User: The target is a cupin type-2 domain-containing protein from an unclassified Novosphingobium.

Target sequence: MGRRIITGLDSDGRSAVLVDEAIVHTAGGAAIIWASEALPADNSAPAGPVPAFSFDLMHGGGASFMVMEYPADMGEYWHSTDTVDCLAMLSGEIVFMTETGEVTLRAGDVLVDRGIVHCWRNDSGKPARAAIVLMPAKPLGKGRTV

Starting binder: MTEAELKKLHREFMAEYRALKKAAEKPGADLDLLVERLDDLLERIRQAMNASERAGSKMVYKLHQVWGKALMVEQAVLRAQ

Co-folded model of the target and the binder:
Amino acid sequence: MGRRIITGLDSDGRSAVLVDEAIVHTAGGAAIIWASEALPADNSAPAGPVPAFSFDLMHGGGASFMVMEYPADMGEYWHSTDTVDCLAMLSGEIVFMTETGEVTLRAGDVLVDRGIVHCWRNDSGKPARAAIVLMPAKPLGKGRTV
Amino acid sequence: MTEAELKKLHREFMAEYRALKKAAEKPGADLDLLVERLDDLLERIRQAMNASERAGSKMVYKLHQVWGKALMVEQAVLRAQ
Repeated sequence: MGRRIITGLDSDGRSAVLVDEAIVHTAGGAAIIWASEALPADNSAPAGPVPAFSFDLMHGGGASFMVMEYPADMGEYWHSTDTVDCLAMLSGEIVFMTETGEVTLRAGDVLVDRGIVHCWRNDSGKPARAAIVLMPAKPLGKGRTV
Repeated sequence: MTEAELKKLHREFMAEYRALKKAAEKPGADLDLLVERLDDLLERIRQAMNASERAGSKMVYKLHQVWGKALMVEQAVLRAQ
């Protein structure tokens, strides 16, 4: 469906496209596009394969960029992370619920999740997809993160 | 881990969640102990979620759901302290 395109310097030190491949989602709908071990990121690092998805990745000191697929039969799950998540809807629609309200996100909508407890719910009957950059953030201290 | 093992863990986690939720609803519940037990449950579910992803199993969705259920009980207990 979509492509993972990573740029960098070639062996001659010139700007180049280093990776151009299909995006592959895990069983849970995650697809890591890029991740750094730390911030600031090291743009000289190899453009090698992405790390395998793990819930531990969201608790490191680096940023990550992922595409999430939200299937129609995903159920509801509440969670939080100690990250700030910048999300852009790519296709379909998904409900983002907080403890006090909810908003429906559709293609073209953007959201900043500031580490709050929230729940995803797909009422649309079809898959939704979003691009998300996650950056480490100071804990809010409001309970367990995933 | 196999699909059958992940399904068994999910059933066990649901049973533990229901027991802790019921305990939290009782007057005079030991809130510090409940938080401790909920923390332990949450960590064990999270490990199963990672195992499910490694196995390529969609059980990760059901495991994440029970993780979220346990979280909301813990949030309620923490607010009562």

Expert: All structures and binding outcomes here are computed predictions, not laboratory measurements.

User: What does E53→F/R79→E do to the starting binder?

Expert: Binder E53 hydrogen-bonds to the target's T26 and G28 backbone, while R79 forms a salt bridge with target E99. The mutant scores far below the start, which remains the reference. The phenylalanine lies against target G28, F53 and F55, and the new glutamate finds no steady partner. Added packing apparently cannot replace the lost polar bonds.

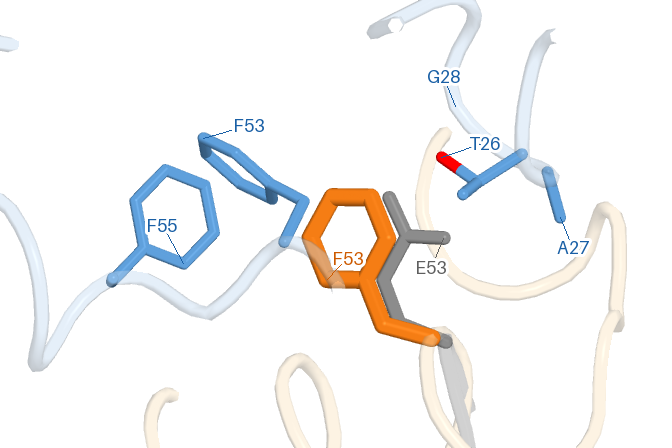
E53→F, with the old side chain gray, the new one orange, and target T26, G28, F53 and F55 blue. Each close-up shows one of several predicted models, with close polar atoms joined by dashes; the text counts only contacts that most of the models share.

User: And N50→L/K58→M?

Expert: N50 hydrogen-bonds to the target's S54 and F55 backbone; K58 grazes target A27. Predicted binding is much weaker. Leucine touches F55 and methionine meets A27, but leucine's side chain cannot form hydrogen bonds, a likely cost.

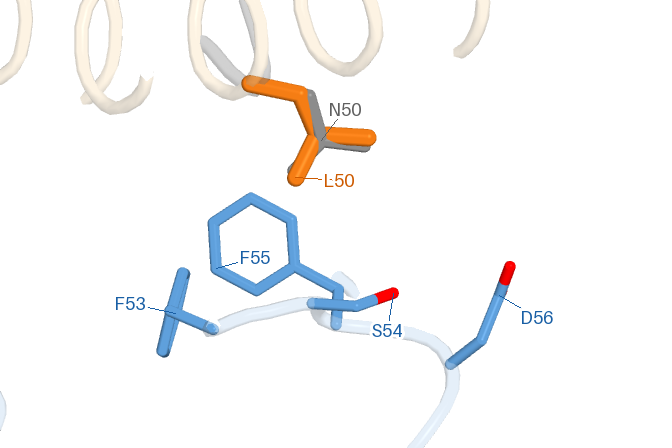
N50→L beside target S54 and F55.

User: What about R46→V/S57→N/G68→W?

Expert: R46 forms a salt bridge with target D56, while S57 and G68 brush target A27 and W78, respectively. This mutant scores far below the reference. It cannot be placed reliably on the target, so lost charge pairing and crowding by tryptophan are only possible explanations.

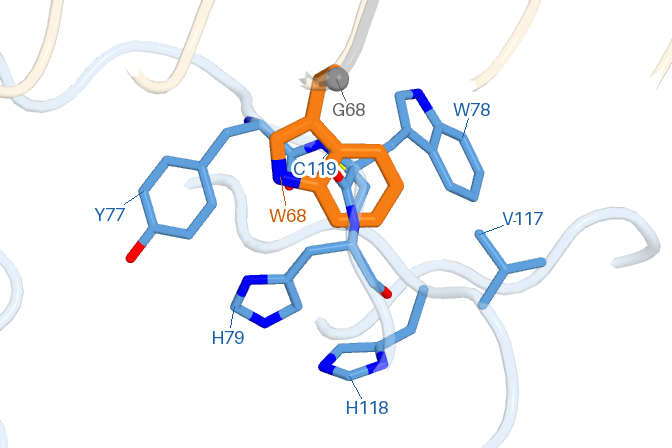
G68→W laid onto the earlier design's pose, near target Y77, W78 and H79.

User: How does R46→L/M72→H fare?

Expert: R46 pairs with target D56, and M72 rests on target W78. The change is predicted to be harmful. Leucine reaches target F55 and V146, and histidine stays on W78. The missing salt bridge may outweigh the new packing.

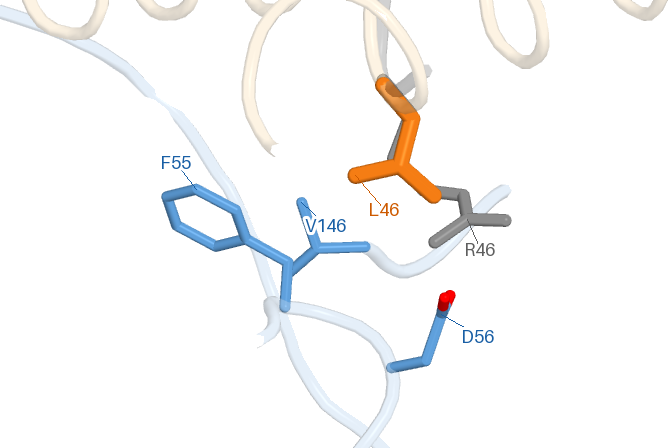
R46→L with target F55, D56 and V146.

User: And R46→F/E53→R?

Expert: These replace the partners of target D56 and of target T26 and G28. Predicted binding is far weaker. No dependable arrangement emerges, though removing polar anchors from the binder's second helix is a plausible cause.

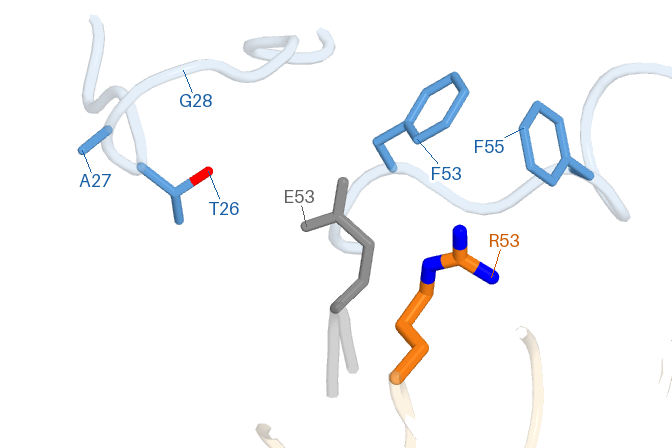
E53→R near target T26, G28 and F53.

User: What happens with E53→Q/K58→L?

Expert: E53 bonds to target T26 and G28, and K58 skims target A27. The mutant scores well below the reference. Glutamine bonds to the A27 backbone instead, while leucine remains peripheral. This suggests that the site prefers glutamate's carboxylate to a similarly sized amide.

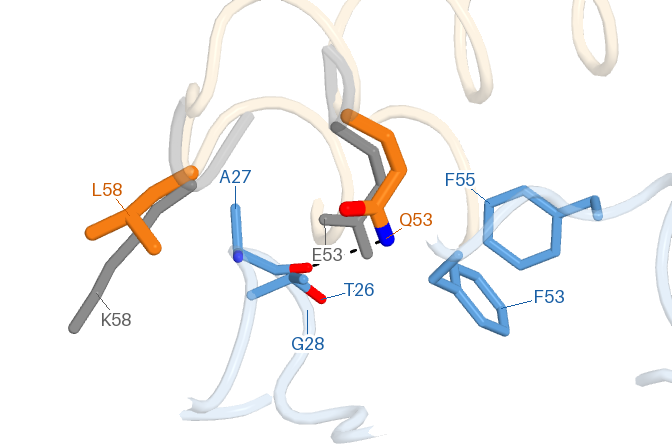
E53→Q/K58→L beside target T26, A27 and G28.

User: What about W67→F?

Expert: W67 sits in the binder's third helix, against target H79, R144, T145 and V146. Predicted binding is stronger, and this mutant becomes the reference. Phenylalanine retains only V146, while binder L71 shifts from target R144 to H79 and binder E43 meets R144. The smaller ring may let its neighbors settle better.

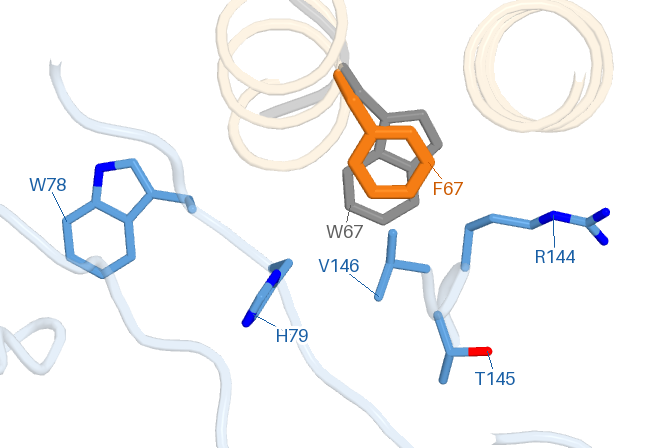
W67→F among target H79, R144, T145 and V146.

User: On that background, what does G68→L do?

Expert: G68 only grazes target W78. The mutation is predicted to be very harmful, leaving no reliable placement. Glycine probably allows a close approach that a bulky side chain blocks.

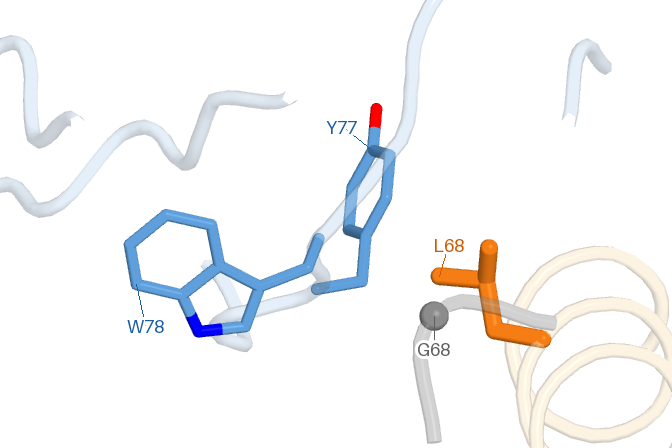
G68→L next to target Y77 and W78.

User: And D39→F/E53→I?

Expert: Here D39 lightly touches target R144, and E53 bonds to target T26 and G28 while resting on target F53. The mutant scores below the reference. Phenylalanine lies along R144 and isoleucine keeps the F53 contact, but glutamate's hydrogen bonds disappear, again a likely penalty.

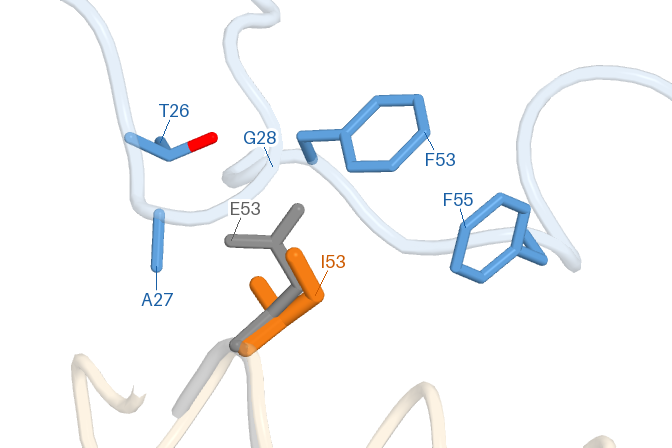
E53→I with target T26, G28 and F53.

User: How about R46→Q/E53→D/M72→F?

Expert: R46 pairs with target D56, E53 bonds to target T26 and G28, and M72 contacts target W78, E99 and V117. Predicted binding is much weaker. There is no trustworthy complex to inspect, but glutamine lacks arginine's charge, and aspartate may be too short to stand in for glutamate.

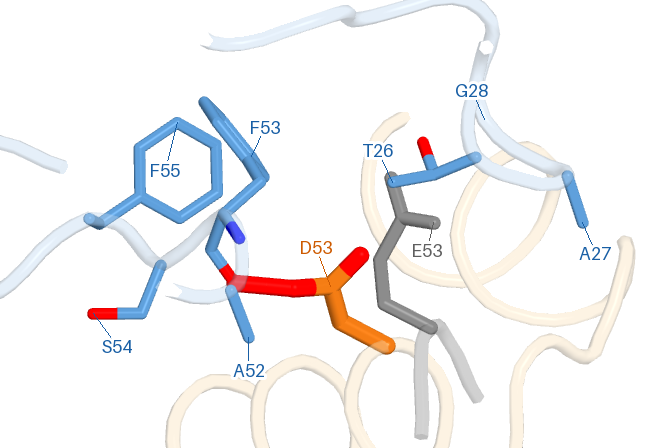
E53→D near target T26, G28 and F53.

User: What does L42→Y do?

Expert: L42 leans on target R144 from the second helix. The mutation is predicted to be harmful. Tyrosine keeps that contact, but binder E43 loses R144 and binder M72 loses target E99 and V117. The larger ring may nudge the helices out of position.

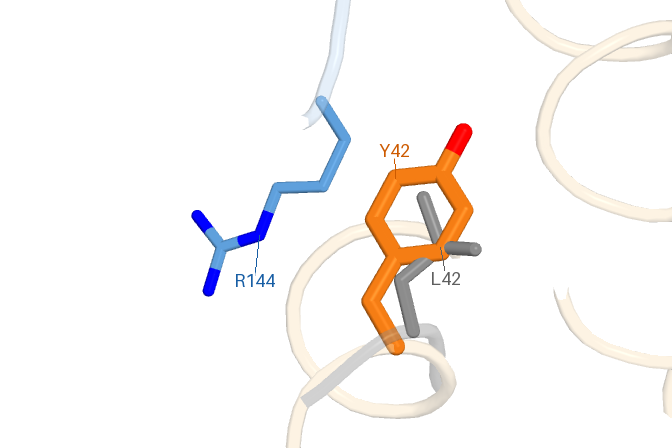
L42→Y beside target R144.

User: And L71→F/E74→Y?

Expert: L71 touches target H79, and E74 hydrogen-bonds to the target's R144 backbone. This mutant scores above the reference and replaces it. Phenylalanine nestles against target W78, H79, S80 and V117. Tyrosine keeps the backbone bond while covering target G143 and R144, and binder D39 gains a salt bridge to R144. The rings probably fill this surface better, though their contributions cannot be separated.

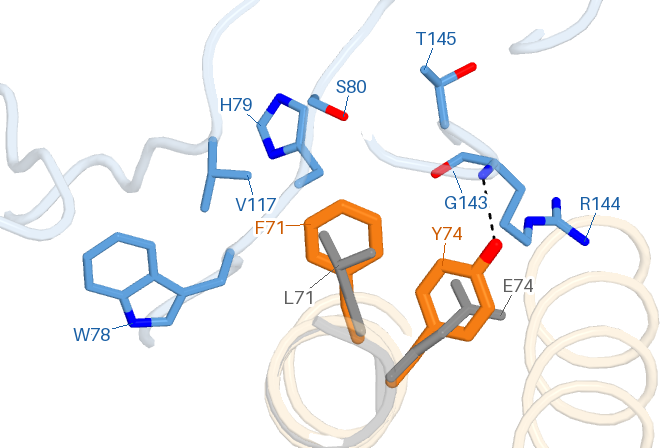
L71→F/E74→Y with target W78, H79, V117, G143 and R144.

User: What about A23→E/H64→Q/Q65→N?

Expert: A23 has no steady target partner, H64 touches target Y77, and Q65 touches target G75. The combination is predicted to be helpful and becomes the reference. Binder E23 stays unengaged, Q64 contacts target F55 and Y77, and N65 hydrogen-bonds to the target's E76 backbone. Binder V60 also regains F55. A closer fit to these loops may explain the gain, but no mutation is isolated.

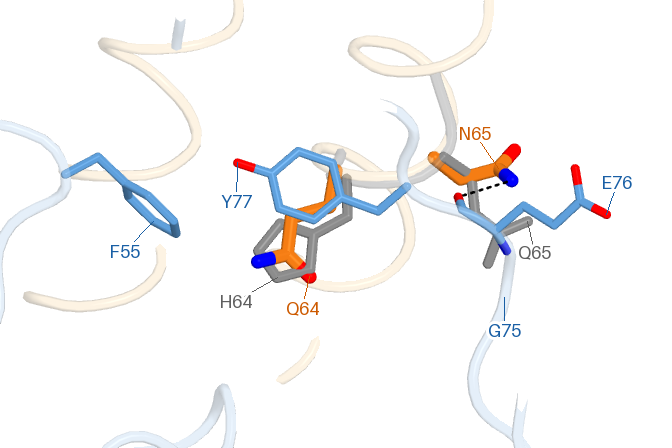
H64→Q/Q65→N beside target F55, G75, E76 and Y77.

User: How does E43→V/F71→Q fare?

Expert: E43 now forms a salt bridge with target R144, and F71 rests against target W78, H79 and V117. Predicted binding is far weaker. Valine merely touches R144; glutamine keeps W78 and bonds to the R144 backbone but loses H79 and V117. Lost charge pairing and lost aromatic packing could both contribute.

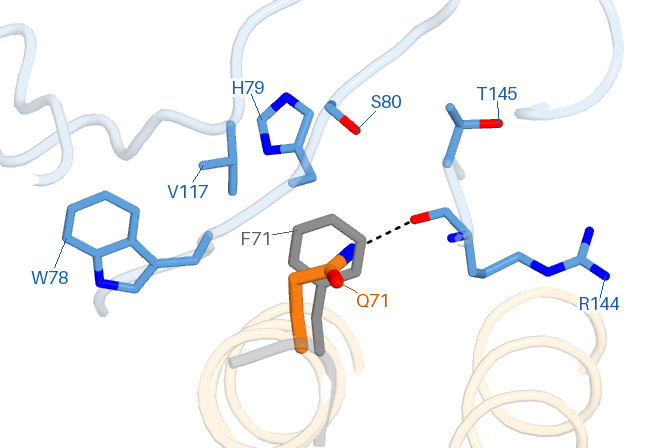
F71→Q among target W78, H79, V117 and R144.

User: And Q64→M?

Expert: Q64 lies against target F55 and Y77. The mutation is predicted to be harmless, scoring about level with the reference, which keeps glutamine. Methionine touches the same rings, suggesting that shape matters more here than polarity.

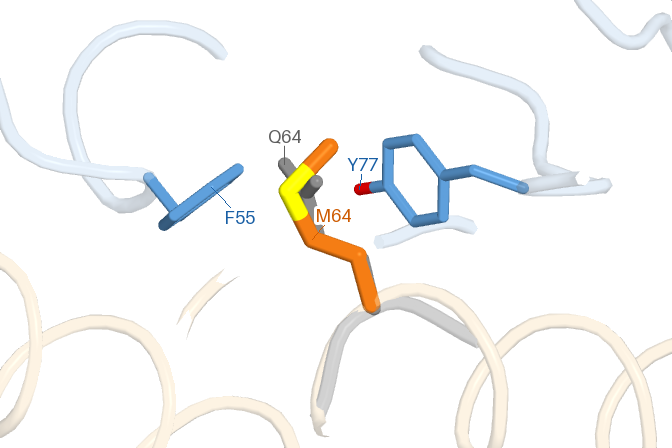
Q64→M with target F55 and Y77.

User: What happens with D39→E/E43→R/F67→L?

Expert: D39 and E43 form salt bridges with target R144, while F67 contacts target Y77 and V146. The mutant scores below the reference. Binder E39 and R43 have no lasting target contacts, and leucine trades V146 for target T145. Losing the acidic grip on R144 is a plausible cause, though the missing ring may also matter.

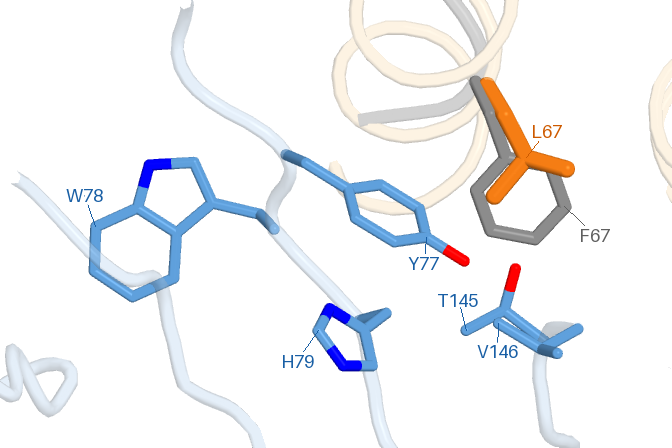
F67→L near target Y77, T145 and V146.

User: And E43→Q/N50→R/K58→F?

Expert: E43 pairs with target R144, N50 bonds to target S54 and F55, and K58 brushes target A27. Together the mutations are predicted to be very harmful. Glutamine rests on R144, arginine forms a salt bridge with target D56, and phenylalanine meets A27. These contacts apparently cannot repay the lost R144 salt bridge and asparagine's hydrogen bonds.

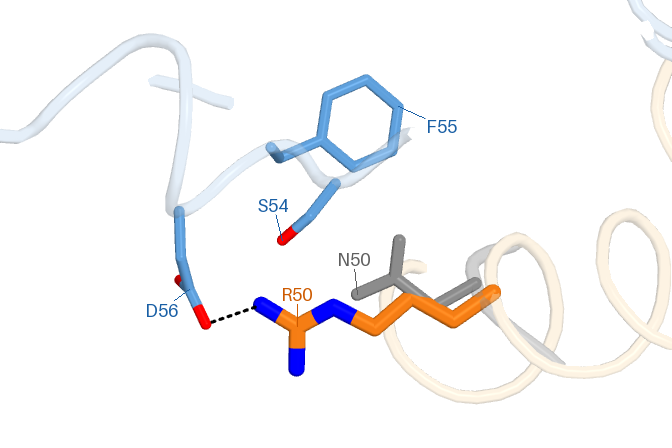
N50→R beside target S54, F55 and D56.

User: Which design scores highest overall?

Expert: The one carrying A23→E/H64→Q/Q65→N/W67→F/L71→F/E74→Y. It scores far above the start, with a confidently predicted interface.

Its sequence: MTEAELKKLHREFMAEYRALKKEAEKPGADLDLLVERLDDLLERIRQAMNASERAGSKMVYKLQNVFGKAFMVYQAVLRAQ

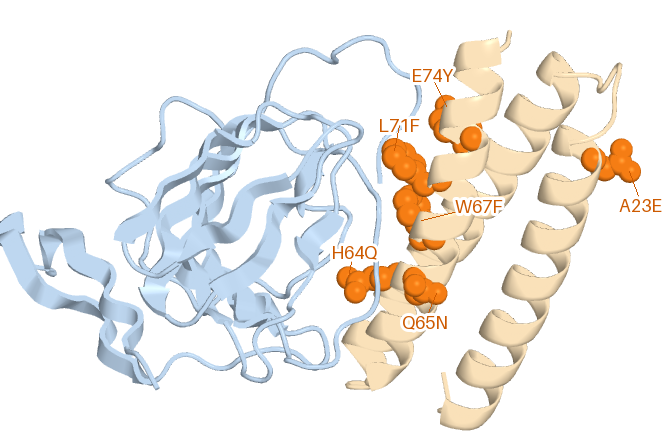
The final complex, with the target pale blue, the binder pale orange, and side chains that differ from the start as orange spheres.

User: What does this target want from a binder?

Expert: On the binder's second helix, the predictions favor specific polar partners: D39 and E43 for target R144, R46 for target D56, N50 for target S54 and the F55 backbone, and E53 for target T26 and the G28 backbone. These positions change only in combinations, so their individual importance is inferred. Binder M49 and V60 add nonpolar cover for target F55.

On the third helix, the predictions favor well-fitted rings: phenylalanine over tryptophan at 67, and F71 together with Y74, facing target W78, H79 and V117 and the R144 loop. Position 64 accepts glutamine or methionine, and M72 adds packing against target W78. Binder Y61, N65 and Q75 hydrogen-bond to the target backbone, and R79 pairs with target E99.

The predictions argue against bulk at binder G68, tyrosine in place of L42, and giving up the second helix's salt bridges and hydrogen bonds, whether for hydrophobic packing or for seemingly similar side chains.